Substitutions in a minibinder against a SnoaL-like domain-containing protein

The target is a SnoaL-like domain-containing protein from Gammaproteobacteria.

Target sequence: MRVITLCFTMLLSCAVTANQYVFETWVENMTQCALKFDAEPNIHWDGKSELPISFQQVQAIFSSWAESNLVAGEAAHVTSYELASVAADGLAMNHWVFKIKYVVFENNVPSASFNRKVALNLSGQIIEADCGI

Starting binder sequence: MIEFRNYSGFDLTLKPRNKDAVVINAEVDIFYEDGRLRINVTIVYEDSNGNKHVVDFPFFYDDDDDDVDVEGEGDDFELELRIKR

Predicted complex (target, then binder):
């Protein structure tokens, strides 16, 4: 009696889709961009209790990231911080992030680049935009 | 451009006055309007009856002004904005 197990093992080799954990998409300079989690977050917020990360910490983390990711003569100016509960394919539940919109200035002149975004999770980790997808 | 005392530029504290209110979204928008820096804070929340509310706290100051401590008060939230020099 032959076992059917070999056929089922090939069916269990599910491909992880490229769009799993993507919680935002937009177009930046005619290029598709996305924000996505690397793994499902494990820090939760109920919308009532004290946030696990302060707004001052969010600002400091972004400023430090921007200093490391911009070239000399560039400065990032934040235009929006948004605390949002986001959903994505592959997540068991919604998760909270800070979405940060910013403009880059070069020698006090705004860059032609618009719609720049990053996110920051409640663990204080930057989620960078993945563009060209 | 407004000069801030630290690289974060300002402190923002949201204090619930109604502990049953549940935040759904909050947004801080920073821009210039009419030669002034404007900071808008928008909070979307659900009260204990399940009703949705949107509250706005607009703050304004001129580039020429000294540092300003500003408080916004609503029925369910108190907002403290401190601009640092």
């Amino acid at each position: 009696m032959r076992v059917i197990t070999l056929c089922f093992t090939m069916l269990l080799s599910c491909a992880v889709t490229a769009n799993q954990y993507v919680f935002e998409t937009w177009v930046e300079n005619m290029t598709q961009c996305a924000l996505k989690f690397d793994a499902e977050p494990n820090i939760h917020w109920d919308g009532k209790s004290e946030l696990p990360i302060s707004f001052q910490q969010v600002q400091a983390i972004f400023s430090s990231w921007a200093e490391s990711n911009l070239v000399a003569g560039e400065a990032a100016h934040v235009t929006s911080y948004e605390l949002a509960s986001v959903a994505a394919d592959g997540l068991a539940m919604n998760h909270w992030v800070f979405k940060i919109k910013y403009v880059v200035f070069e020698n006090n002149v705004p860059s032609a680049s618009f719609n720049r975004k990053v996110a920051l999770n409640l663990s204080g980790q930057i989620i960078e935009a993945d563009c060209g997808i | 451009m407004i000069e801030f005392r630290n690289y974060s530029g300002f402190d923002l504290t949201l204090k619930p006055r109604n502990k049953d209110a549940v935040v759904i979204n909050a947004e801080v928008d920073i821009f210039y309007e009419d030669g002034r820096l404007r900071i808008n804070v928008t909070i979307v929340y659900e009260d204990s009856n399940g009703n949705k509310h949107v509250v706005d706290f607009p703050f304004f100051y001129d580039d020429d002004d000294d540092d300003v401590d500003v408080e916004g008060e609503g029925d369910d939230f108190e907002l403290e904005l401190r601009i640092k020099r």

All structures, and all gains, losses and neutral effects described here, are computational estimates rather than measurements.

The first step, p.Ser8Pro + p.Glu27Pro, is predicted to be strongly deleterious relative to the starting binder, which remains the reference. Position 8 loses a marginal contact with target Gln59. Pro27 still touches target Glu82, but the hydrogen bonds from Glu27 to target Ser80 and from binder Asn25 to the target Leu83 backbone disappear. Both prolines fall in strands, where this residue fits poorly, so either could be responsible.

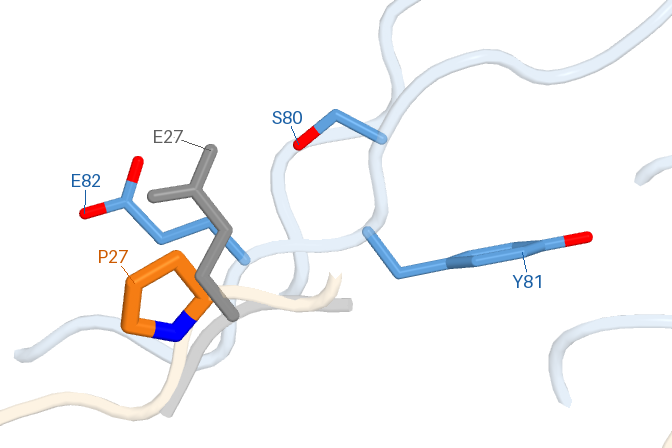
The p.Glu27Pro site beside target Ser80, Tyr81 and Glu82, with the old side chain gray, the new one orange and target residues blue. The close-ups each come from a single predicted structure, whose polar contacts are dashed; the text follows the consensus of the predictions, so the two can differ.

The pair p.Asp11Ser + p.Val28Ala is predicted to be neutral and is not retained. Position 11 loses a glancing contact with target Gln56. Ala28 keeps the backbone hydrogen bond to target Tyr81 but no longer reaches target Phe55, while binder Ile30 gains contact with target Val78. The valine side chain appears dispensable in this setting.

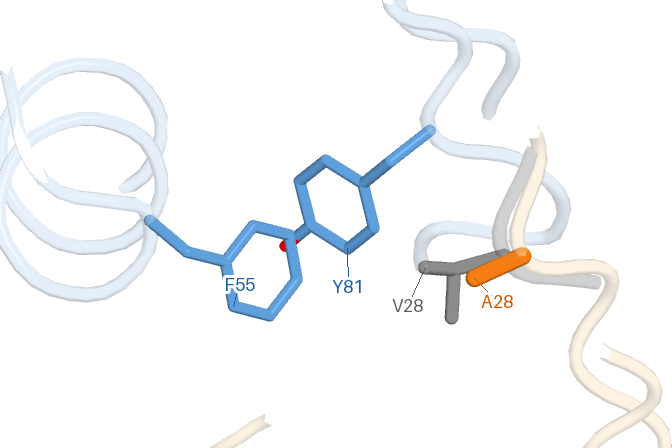
The p.Val28Ala site with target Phe55 and Tyr81.

Predicted binding is also essentially unchanged by p.Val22Ser + p.Asp29Ser, so the reference stands. Ser22 touches target Lys48 but not Gly47, and Ser29 only grazes target Thr79 and Ser80, where Asp29 hydrogen-bonds to Ser80. Binder Phe10 gains packing against target Gln59. Neither lost contact seems essential.

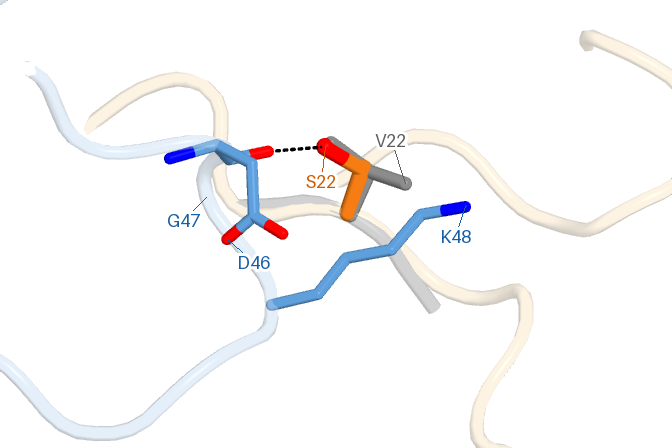
The p.Val22Ser site with target Asp46, Gly47 and Lys48.

The substitution p.Asn25Tyr has no appreciable predicted effect and is set aside. Asn25 hydrogen-bonds to target Glu82 and the target Leu83 backbone, whereas the tyrosine lies against target Glu82 and Ala84. Binder Glu27 also stops packing against Glu82. The new aromatic contact may compensate for the lost polar ones.

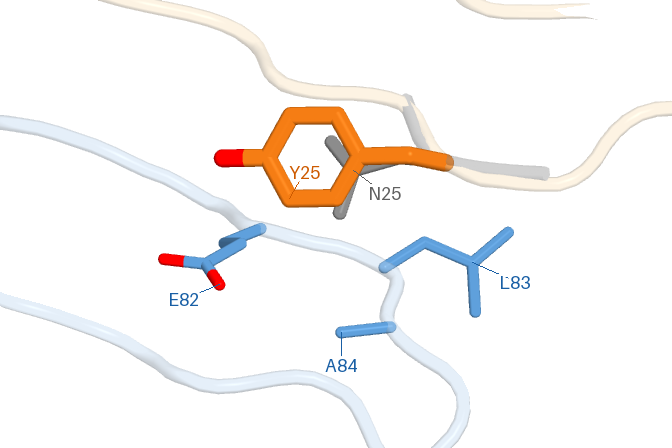
The p.Asn25Tyr site with target Glu82, Leu83 and Ala84.

With p.Glu27Lys, the binder is predicted to bind more tightly, and this variant becomes the reference. Glu27, in the binder's second strand, hydrogen-bonds to target Ser80 but places a negative charge close to target Glu82. Lys27 gives up that bond and stays against Glu82. Relief of charge repulsion is the likely benefit, although no salt bridge is evident.

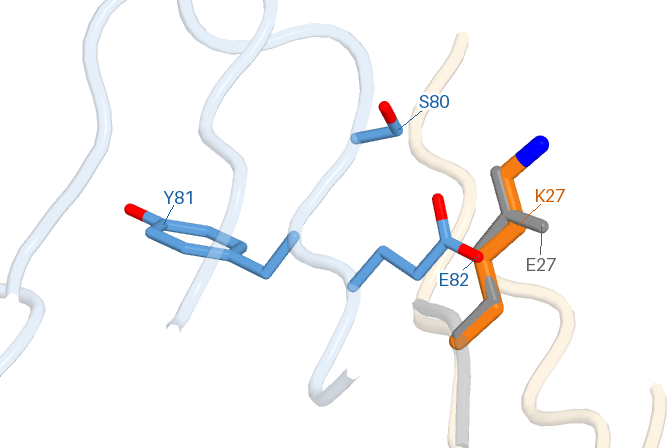
The p.Glu27Lys site with target Ser80, Tyr81 and Glu82.

The combination p.Asn25Ser + p.Val28Ile is predicted to bind worse than this reference and is dropped. Ser25 touches target Ala84 but loses the asparagine's interactions with target Glu82 and the Leu83 backbone. Ile28 preserves the valine's contacts with target Phe55 and Tyr81, and binder Phe10 gains contact with Tyr81. The visible losses lie at position 25, though this step alone cannot separate the substitutions.

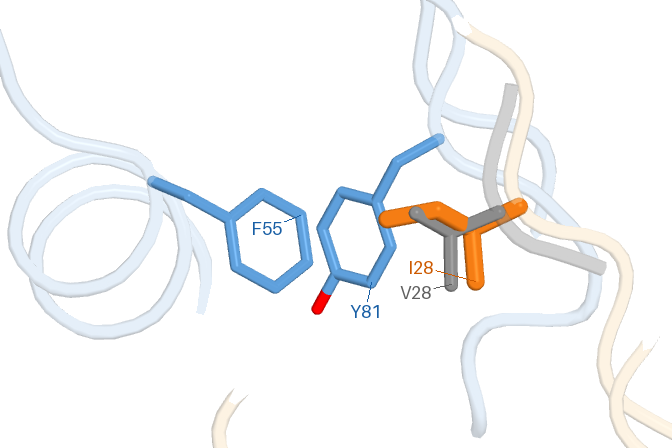
The p.Val28Ile site with target Phe55 and Tyr81.

For p.Arg5Leu + p.Ala26Arg, the prediction is much weaker binding, and neither is kept. Neither residue at loop position 5 engages the target consistently. Arg26 keeps the backbone hydrogen bond to target Leu83, but binder Val22 and Val23 lose their hold on the target loop containing Trp45 and Gly47, including the backbone bond from Val23 to Gly47. New contacts from binder Phe10 to target Tyr81 and binder Asp29 to target Ser80 do not compensate. The long, charged arginine may disturb the neighboring strand pairing.

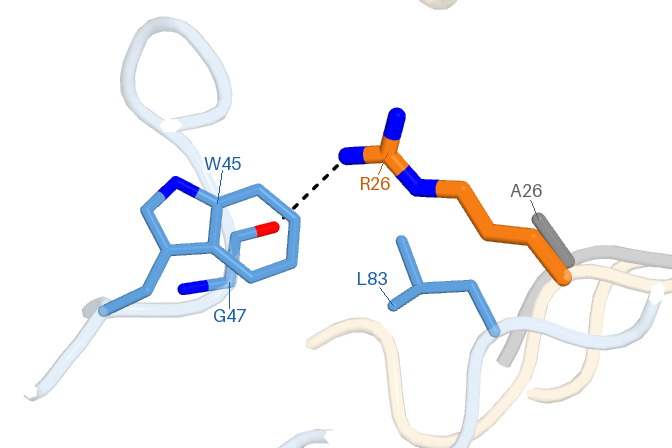
The p.Ala26Arg site with target Trp45, Gly47 and Leu83.

On its own, p.Val28Ile is predicted to be neutral and is not adopted. Isoleucine, another branched hydrophobic residue, reproduces the packing against target Phe55 and Tyr81 and the backbone bond to Tyr81. This points to p.Asn25Ser as the cause of the earlier decline, perhaps because serine offers neither asparagine's hydrogen bonds here nor tyrosine's broad surface.

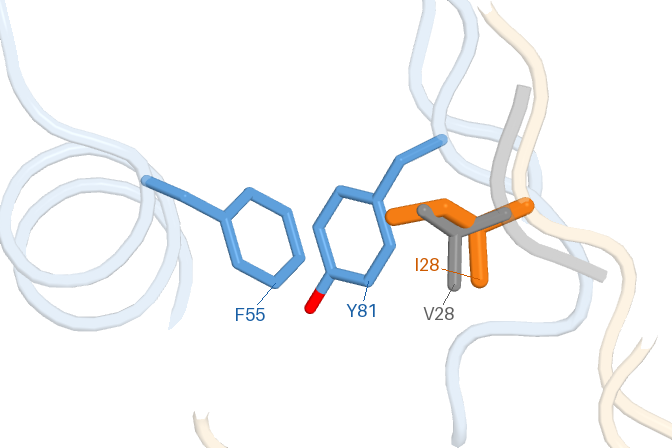
The p.Val28Ile site, as a single substitution, with target Phe55 and Tyr81.

The step p.Phe4Pro + p.Ile30Phe leaves predicted binding about level and the reference in place. Pro4, in a loop, adds target Phe105 to the contact with His77. Phe30 adds target Val78 to the contacts with Thr79 and Tyr81. Binder Phe10 reaches target Tyr81 and binder Asp11 bonds to the target Gln56 backbone, but binder Val28 loses its packing against target Phe55 and Tyr81. Gains and losses may cancel.

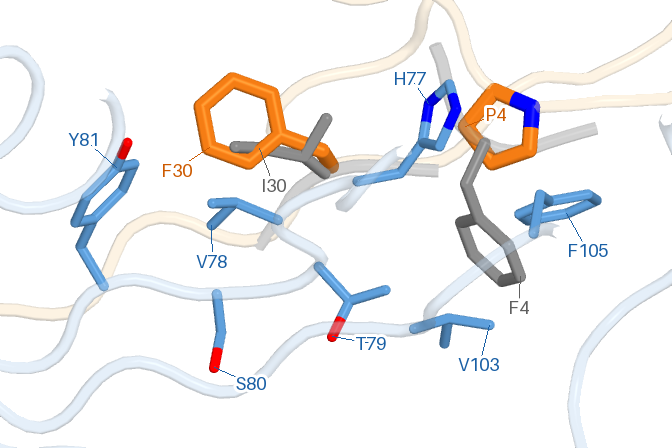
The p.Phe4Pro and p.Ile30Phe sites with target His77, Val78, Thr79, Ser80, Tyr81 and Phe105.

A strongly deleterious effect is predicted for p.Ala21Glu + p.Val28Lys, which is discarded. The variant cannot be placed reliably on the target, so its contacts are unknown. In the reference, Ala21 only brushes target Gly47 and Lys48, while Val28 sits against target Phe55 and Tyr81. Burying a lysine against these aromatic rings is a plausible penalty, but a contribution from Glu21 cannot be excluded.

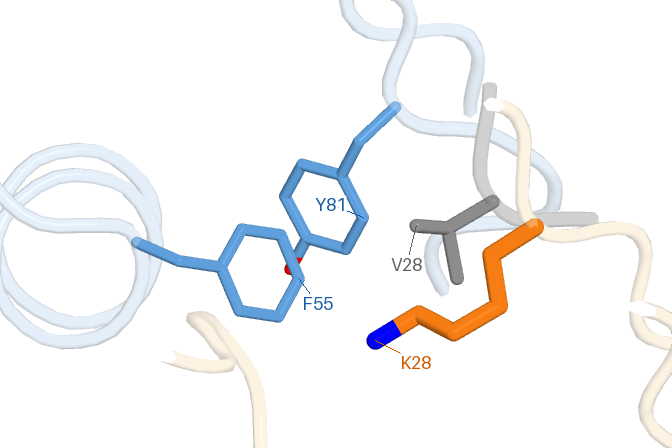
The p.Val28Lys variant laid onto the reference pose, with target Phe55 and Tyr81.

The variant p.Ile2Met + p.Leu12Met is predicted to bind about as well as the reference, which is retained. Position 2 remains at the fringe of target Phe105. Met12 preserves the hydrophobic contact with target Phe55 but lacks the backbone hydrogen bond to target Gln56. Packing against target Tyr81 passes from binder Val28 to Phe10. Methionine seems an adequate stand-in for leucine here.

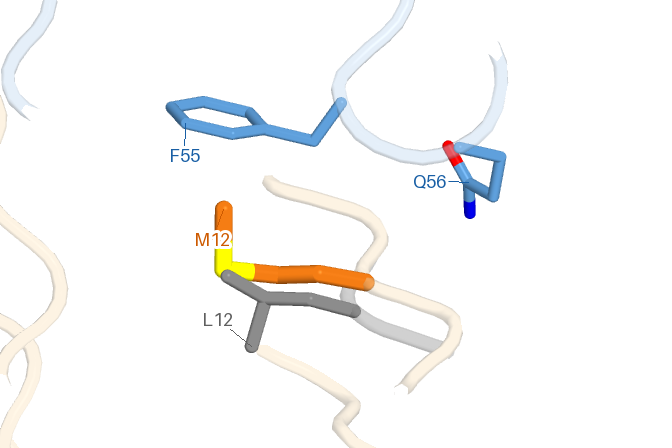
The p.Leu12Met site with target Phe55 and Gln56.

The pair p.Val23Ile + p.Ala26Leu is predicted to be beneficial and joins Lys27 in a new reference. Ile23 keeps the contacts with target Trp45 and Gly47, including the backbone bond. Leu26 keeps the backbone bond to target Leu83 and reaches target Phe55, which alanine does not. Binder Asn25 loses its bond to Leu83, and binder Phe10 replaces Val28 against target Tyr81. Fuller hydrophobic coverage of Phe55 is a plausible explanation, but the share due to each substitution is unresolved.

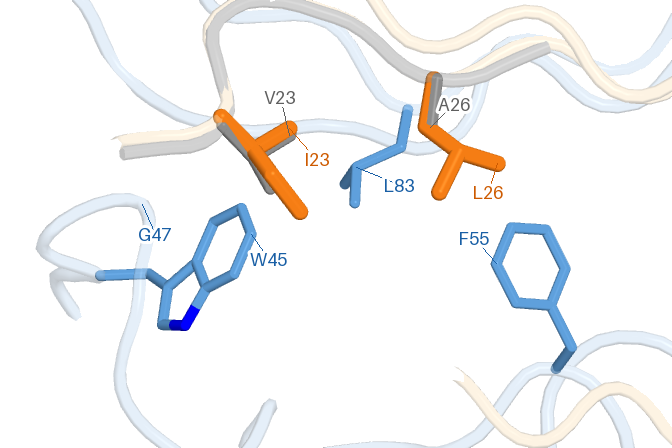
The p.Val23Ile and p.Ala26Leu sites with target Trp45, Gly47, Phe55 and Leu83.

After p.Leu26Arg, the binder is predicted to bind far more weakly, so leucine stays. Arg26 touches target Phe55 and Leu83 and keeps the backbone bond. Elsewhere, binder Asp29 gains a hydrogen bond to target Ser80 and binder Phe4 loses target His77. With contact at position 26 maintained, the likely cost is a charge in a hydrophobic site, consistent with the earlier Arg26 variant.

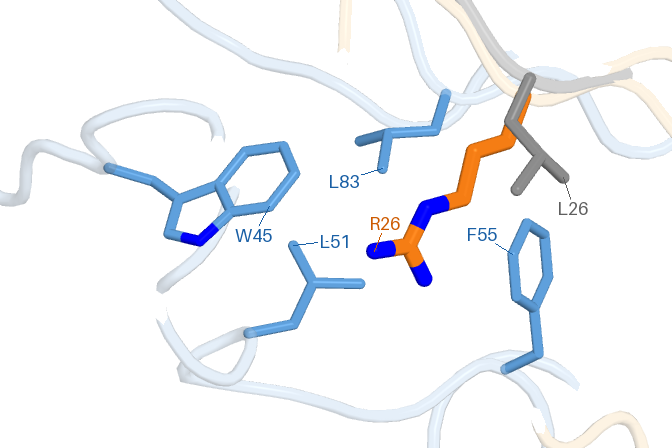
The p.Leu26Arg site with target Trp45, Leu51, Phe55 and Leu83.

The substitution p.Ile30Trp is predicted to be markedly deleterious and is rejected. Trp30 retains the backbone bond to target Thr79 and the packing against Thr79 and Tyr81, while binder Val28 loses target Phe55. That loss also occurs in neutral variants, so the contacts do not explain the decline. Tryptophan may exceed the space that accommodates isoleucine or phenylalanine.

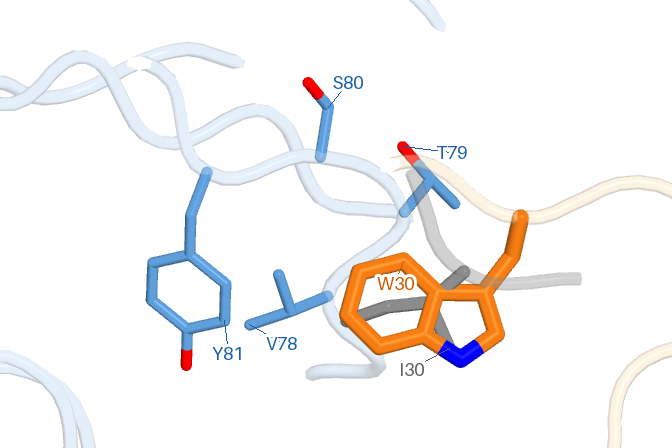
The p.Ile30Trp site with target Val78, Thr79, Ser80 and Tyr81.

A neutral effect is predicted for p.Ile2Ser + p.Arg5Lys, and the reference is unchanged. Ser2 loses the isoleucine's faint contact with target Thr79, and position 5 remains without a stable target partner. Both loop positions appear peripheral.

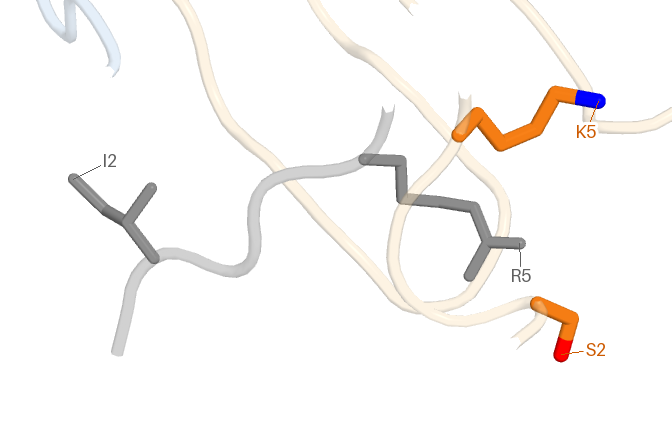
The p.Ile2Ser and p.Arg5Lys sites, with the reference laid onto the new pose and no target residue near enough to draw.

The substitution p.Met1Asn is predicted to be neutral and is not carried forward. Neither side chain makes a persistent contact with the target, which probably explains why a polar residue serves as well as a hydrophobic one at this terminus.

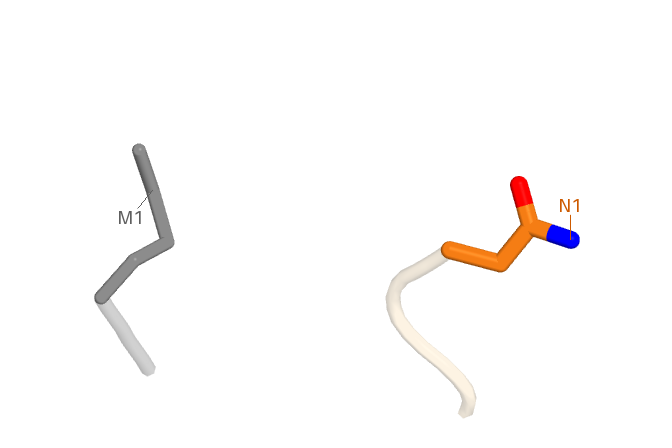
The p.Met1Asn site, with the reference laid onto the new pose and no target residue near enough to draw.

The best design overall carries p.Val23Ile + p.Ala26Leu + p.Glu27Lys. It is predicted to bind better than the starting binder, with a confidently modelled interface.

Final binder sequence: MIEFRNYSGFDLTLKPRNKDAVIINLKVDIFYEDGRLRINVTIVYEDSNGNKHVVDFPFFYDDDDDDVDVEGEGDDFELELRIKR

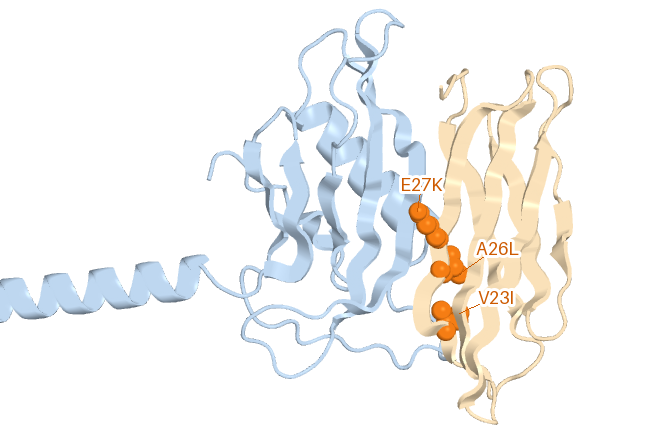
The final complex, with the target pale blue, the binder pale orange and side chains that differ from the start as orange spheres.

The predictions favor a binder strand that pairs through its backbone with the target, joining binder positions 23, 26, 28 and 30 to target Gly47, Leu83, Tyr81 and Thr79, respectively. Its side chains at these positions are hydrophobic: isoleucine or valine at 23 against target Trp45, leucine at 26 and valine or isoleucine at 28 against target Phe55, and isoleucine or possibly phenylalanine at 30 against target Tyr81. Binder Phe10 and a leucine or methionine at 12 complete the cover over Phe55. Beside target Glu82, lysine is favored over glutamate at binder position 27, despite the nearby target Lys101, and asparagine or tyrosine appears preferable to serine at 25. Binder positions 1, 2 and 5 seem permissive. The predictions argue against arginine at 26 and tryptophan at 30 and, less certainly because they occur only in pairs of substitutions, against lysine at 28 and prolines within the strands.